# Nanobody substitutions at the surface of a helix-turn-helix regulator

The surface covered by the nanobody was largely helical, with adjoining loops and the amino terminus, and it mixed hydrophobic with charged side chains. It belonged to the target, a helix-turn-helix transcriptional regulator from Bacillaceae. All structures and binding outcomes described here were computed, and none was measured experimentally.

Target sequence: MTNETFKLIRLYTGLSQQGFAEKINVGKATVSMIEGGKRPITDNVKSKLASHFDLTDDFFVYLEKMKSISHINNTIK

Starting nanobody: EVQLVESGGGVVQPGGSLRLSCVASRIISSLEEVAWYRQTPGNQRDWLATIIDEDFKFYADSVKGRFTVSRDNAKNTVYLQMNSLRPEDTALYYCRDLTNGYWGQGTLVTVSS

Predicted starting complex, target first:
Amino acid sequence: MTNETFKLIRLYTGLSQQGFAEKINVGKATVSMIEGGKRPITDNVKSKLASHFDLTDDFFVYLEKMKSISHINNTIK
Amino acid sequence: EVQLVESGGGVVQPGGSLRLSCVASRIISSLEEVAWYRQTPGNQRDWLATIIDEDFKFYADSVKGRFTVSRDNAKNTVYLQMNSLRPEDTALYYCRDLTNGYWGQGTLVTVSS
């Protein structure tokens, strides 16, 4: 799981960084630093994500769309 | 330059099984987020399965219960286990690195009696 995918999970849930931090029982600074690429996603954080969110194939449709838009922008040069 | 290499395609009878592999041809720190697709001539690529972590795997309805995606971190390899294969599973199968957007060249699977 990349830091970009971590942020996309939060955006998919519609939660603020504070609301997401509260939901998965971590500090807001932890969420902010992960999303900024300044801190790795630990196995503990991954476990908390898995236990608090039931992500389905609808999330993957969202994820693929968002990553495809990013890759299109990088390819057009 | 990074390329993905699929392998494990071949010819099988209906009801058979195959395991496809996806590996990077050059250094990628890890092959973490991978999706599998297939394509038949004249059609768009169809999504089949995705792994972003061991606790986060997703499947298209057409393959649920028959296909399983997995990762071997020690080998930096992603697998697609395909069971109960049908003639309609005949296609060119691709893996894609979702982090960087790279595609493999494809591996051909043919299911025929």

Residues are numbered sequentially along each chain. In the starting model, the binder's CDR1 met target T2, T5, F60 and K67, while CDR2 covered target M1 and several residues from K46 to F60. CDR3 reached target T2, E64 and H71, and the framework added contacts with target D57, F60 and E64. Each variant was built on the best design so far and compared with it.

## CDR2 and CDR3 across the target face

The first substitution, T99->Q, replaced a CDR3 threonine that rested against target T2. The predicted grip on the target loosened, and the starting design was retained. The variant could not be placed reliably, so its contacts were unknown, but the longer glutamine may have fitted poorly beside the amino terminus.

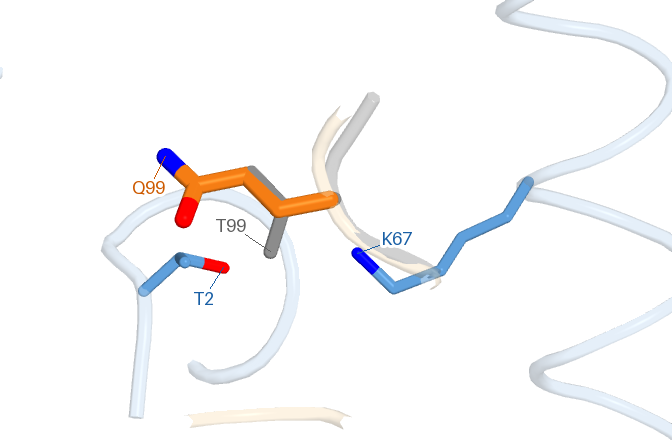
T99->Q near target T2 and K67, with the old side chain gray, the new one orange and target residues blue. Here and below, any dashes link polar atoms that lie close in one sampled model; a bond that most other predictions lack is treated as absent in the text.

D53->G and F56->Y were made together in CDR2, where D53 formed a salt bridge with target K46 and F56 lay against target M1, L49, A50 and L55. In silico, the pair lowered affinity greatly and was dropped. No dependable binding mode emerged. Either the lost charge or a hydroxyl introduced into hydrophobic surroundings could have been responsible.

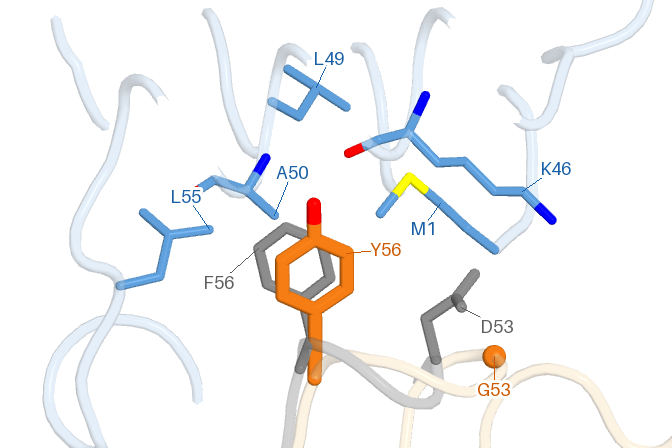
D53->G and F56->Y, overlaid on the earlier pose, with target M1, K46, L49, A50 and L55.

The next variant combined F58->T with L98->F. Binder F58 had covered target L55, T56, F59 and F60, and the L98 backbone had hydrogen-bonded to target H71. In the prediction, this mutant looked like a large step backward and was discarded. Its position was uncertain. Threonine may have been too small and polar for that patch, although the two effects could not be separated.

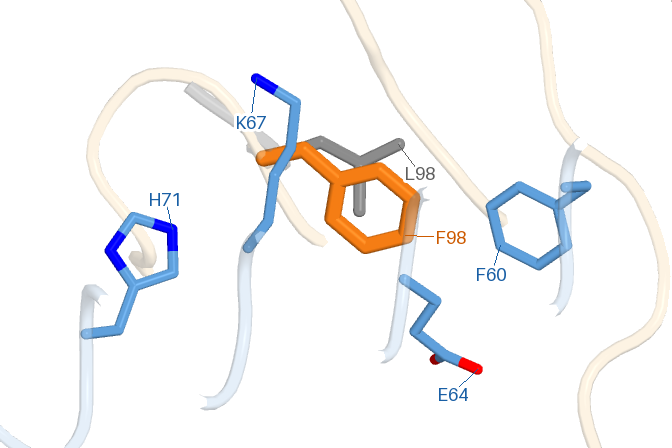
L98->F, overlaid on the earlier pose, with target F60, E64, K67 and H71.

F58->M replaced the same ring and was paired with G101->L, at a CDR3 glycine whose backbone hydrogen-bonded to target H71. Following these substitutions, the target was predicted to be bound better than by the starting design, and both were carried forward. M58 kept the contacts with target L55, F59 and F60 but lost T56, while L101 traded the hydrogen bond for packing against target K67 and H71. The flexibility of methionine, the added surface of leucine or both may have helped.

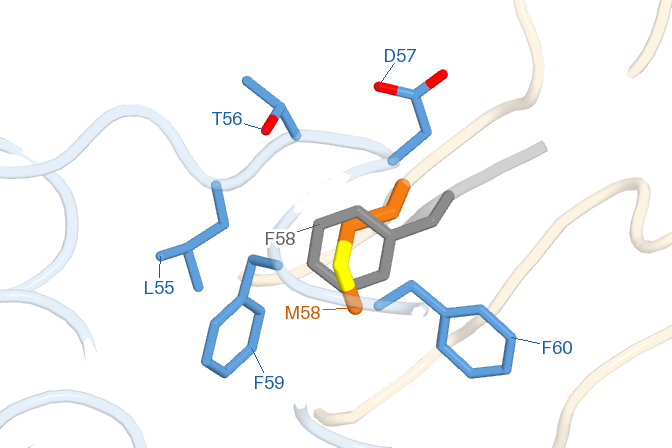
F58->M with target L55, T56, D57, F59 and F60.

## The target's amino terminus and K67

I52->L altered a CDR2 residue that shared a backbone hydrogen bond with target M1 and touched target M1, T5 and L63. Of the two designs, the better predicted binder was the variant, which became the best design so far. L52 preserved the hydrogen bond and the T5 and L63 contacts, and binder E33 now packed against target M1. Moving the side-chain branch away from the backbone possibly eased the local fit.

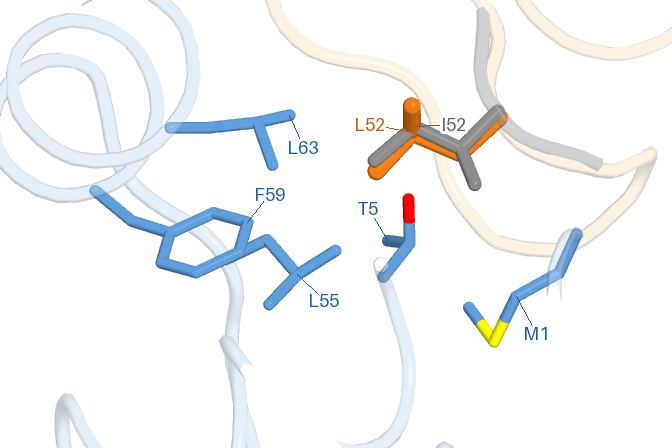
I52->L with target M1, T5, L55, F59 and L63.

E33->W replaced a CDR1 glutamate that lay against target M1, T2 and T5, hydrogen-bonded to both threonines and formed a salt bridge with target K67. With tryptophan there, affinity was expected to fall steeply, so E33 stayed. The model gave no trustworthy arrangement, probably because a bulky, neutral indole could not reproduce the polar network of the carboxylate.

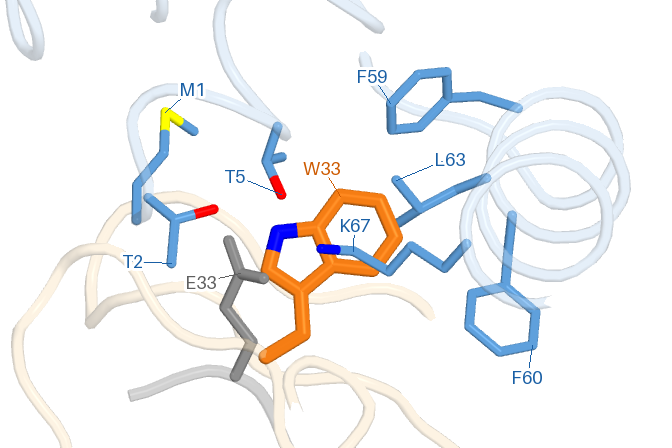
E33->W, overlaid on the earlier pose, with target M1, T2, T5, F59, F60, L63 and K67.

L98->G removed a CDR3 side chain that by then leaned on target K67. The modelled grip loosened sharply, and leucine was kept. The variant had no well-defined placement. The lost contact alone seemed too modest to explain this, and glycine may also have made the loop too mobile.

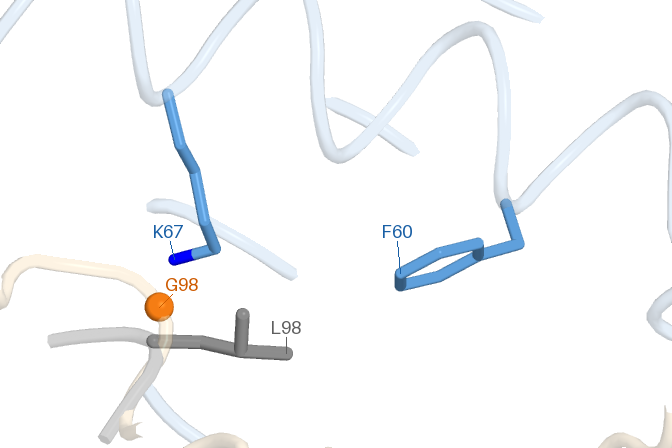
L98->G, overlaid on the earlier pose, with target F60 and K67.

## CDR2 and the target surface from K46 to F60

T50->V and Y59->V were introduced together, at binder residues that respectively contacted target F60 and grazed target D57. The mutant looked like an improvement in the prediction, and both substitutions were adopted. V50 still met target F60, whereas V59 had no stable contact. Binder M58 gained target T56 but lost F59 and F60, and binder L52 lost target T5. Exchanging a hydroxyl for a methyl group plausibly suited the F60 ring, but neither substitution was tested alone.

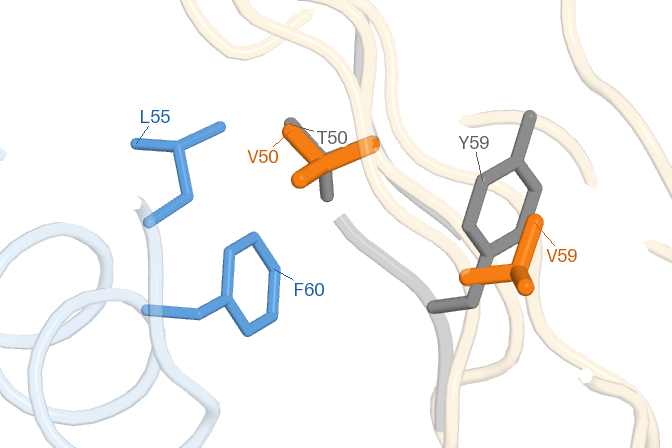
T50->V and Y59->V with target L55 and F60.

V50->T restored threonine beside target F60, while M58->D replaced the methionine lying on target L55 and T56. After these changes, the target was predicted to be bound far worse than by the best design so far, and neither was kept. No reliable complex was obtained. Since earlier designs had accommodated T50, the likelier cause was aspartate, which would bring a negative charge near the target's hydrophobic L55 and acidic D57.

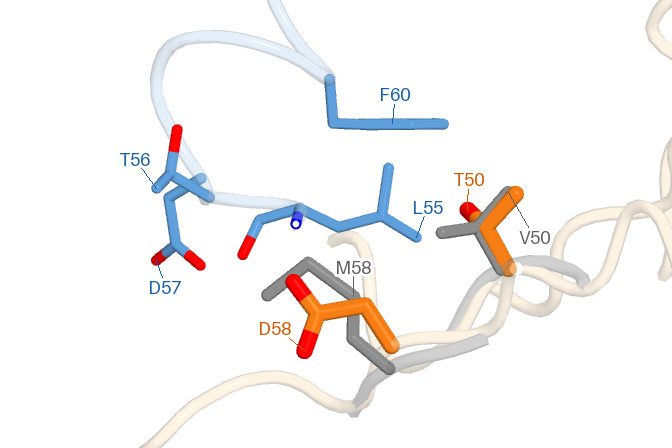
V50->T and M58->D, overlaid on the earlier pose, with target L55, T56, D57 and F60.

M58->Y changed only the binder residue over target L55 and T56. Between this variant and the best design so far, the computation favored the latter, so methionine remained. Y58 kept both contacts and added packing and a hydrogen bond with target D57. These gains did not explain the result, though a rigid ring may have been harder to accommodate.

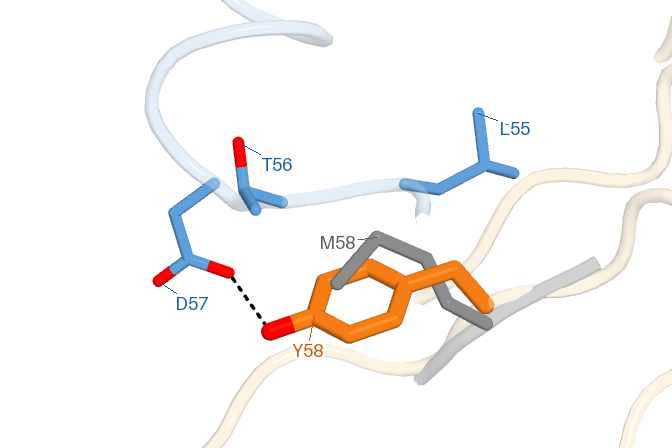
M58->Y with target L55, T56 and D57.

D53->G was then made alone. The binder's aspartate had touched target M1 and K46, with a hydrogen bond to the M1 backbone and a salt bridge to K46. In silico, the substitution lowered affinity severely and was rejected. G53 only brushed target M1, and binder L52 also lost its backbone hydrogen bond to that residue, suggesting that the aspartate helped hold CDR2 against the amino terminus.

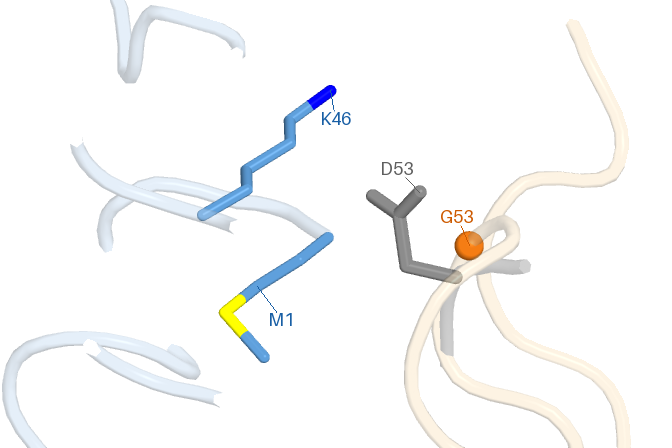
D53->G with target M1 and K46.

M58->L placed a branched side chain where methionine had met target L55 and T56. This mutant looked like a step forward in the model and became the best design so far. L58 retained both contacts and reached target D57, while binder F56 lost its contact with target L55. Because tyrosine had reached the same residues, the benefit probably came from the compact aliphatic shape of leucine.

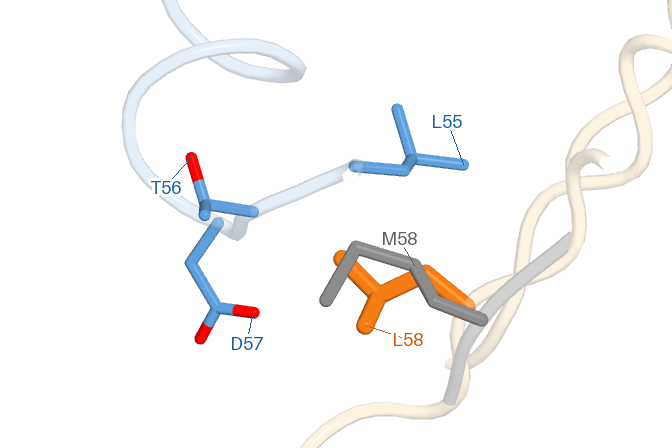
M58->L with target L55, T56 and D57.

## The target surfaces around H71, L63 and M1

N100->H changed a CDR3 residue that only skimmed target H71. With histidine in the binder, affinity was expected to hold about steady, and the substitution was not adopted. H100 made the same marginal contact, consistent with a position at the rim of the interface.

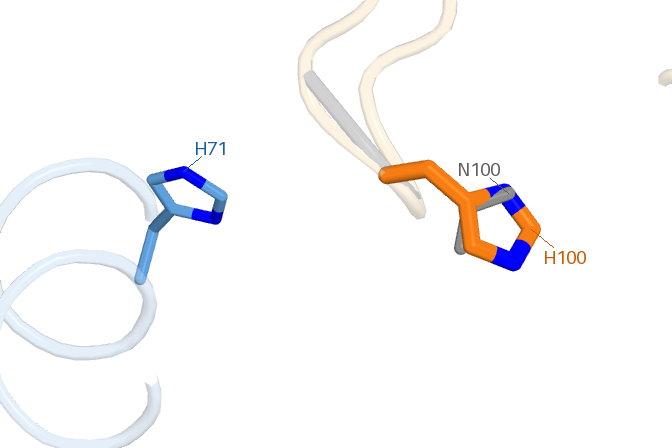
N100->H with target H71.

L52->H replaced the binder leucine that now sat against target L55 and L63 and hydrogen-bonded through its backbone to target M1. The computed grip weakened greatly, so leucine was retained. The nanobody adopted a different pose, with H52 against target M66. The polar ring was presumably a poor match for the original hydrophobic site.

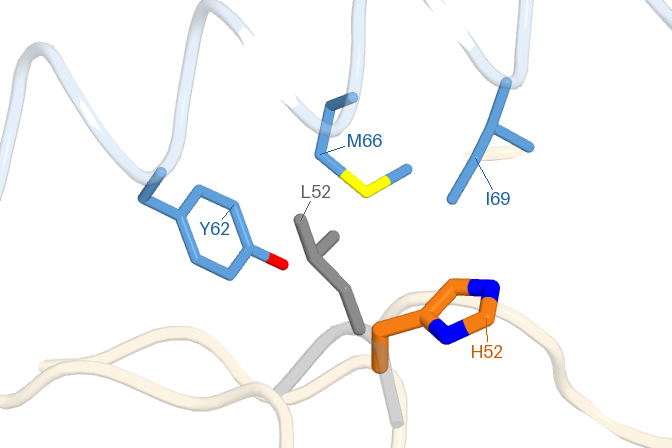
L52->H, with the earlier binder overlaid on the new pose, and target Y62, M66 and I69.

N100->K put a positive charge in place of the asparagine that grazed target H71. Following this substitution, the target was predicted to be bound about as well as before, and N100 stayed. Lysine likewise scarcely reached H71, again suggesting that this side chain contributed little.

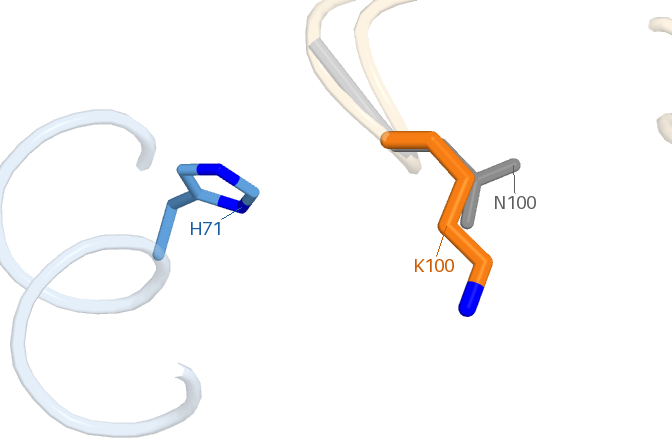
N100->K with target H71.

D53->V was combined with L98->F. Binder D53 had bonded to target M1 and K46, whereas L98 by then only lightly touched target F60 and K67. Of the two designs, the best design so far was much the better predicted binder and was kept. V53 still lay against M1 and K46 but made neither polar bond, and F98 packed against target F60, L63 and E64. Binder L52 gained target T5, binder F56 gained target I9 and F53, and binder L58 lost target D57. The extra packing apparently could not replace the aspartate's bonds, although F98 may have carried its own cost.

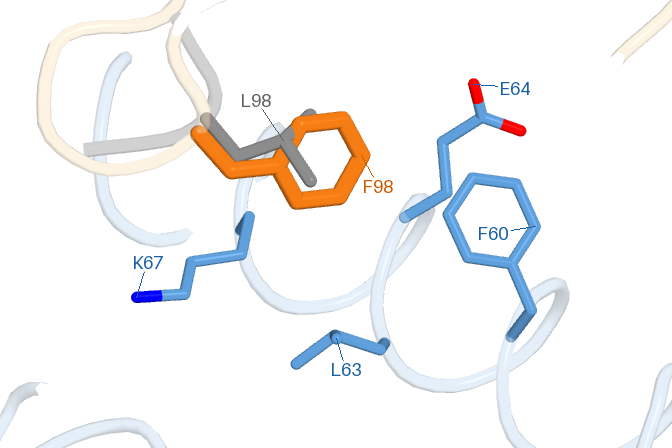
L98->F with target F60, L63, E64 and K67.

## The interface as a whole

The best design overall carried T50->V, I52->L, F58->L, Y59->V and G101->L. It was predicted to bind far better than the starting nanobody, and its interface was modelled with confidence.

Final nanobody: EVQLVESGGGVVQPGGSLRLSCVASRIISSLEEVAWYRQTPGNQRDWLAVILDEDFKLVADSVKGRFTVSRDNAKNTVYLQMNSLRPEDTALYYCRDLTNLYWGQGTLVTVSS

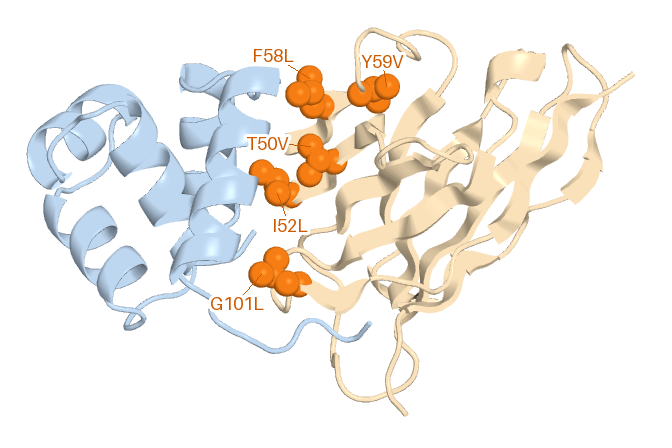
The final complex, with the target pale blue, the binder pale orange and side chains that differ from the start as orange spheres.

The predictions favored a binder with two acidic anchors: E33 for target T2, T5 and K67, and D53 for target M1 and K46. Around them, they favored aliphatic side chains, with L52 against target L55 and L63 and L58 over target L55 to D57. V50 on target F60 and L101 on target K67 and H71 fitted this pattern, although each arrived with another substitution. Binder F56 covered target M1, L49 and A50, while the untested A35 and W47 met target F60, and Y37 and R96, also untested, bonded to target E64.

The predictions argued against removing either anchor, and against histidine at binder position 52, tyrosine at 58, glycine at 98 and glutamine at 99. Small polar residues at 58, tyrosine at 56 and phenylalanine at 98 were suspect only from paired substitutions, and position 100 tolerated both replacements tried. Overall, the models favored intact polar bonds surrounded by moderately sized hydrophobic side chains, and additional contacts alone did not ensure better predicted binding.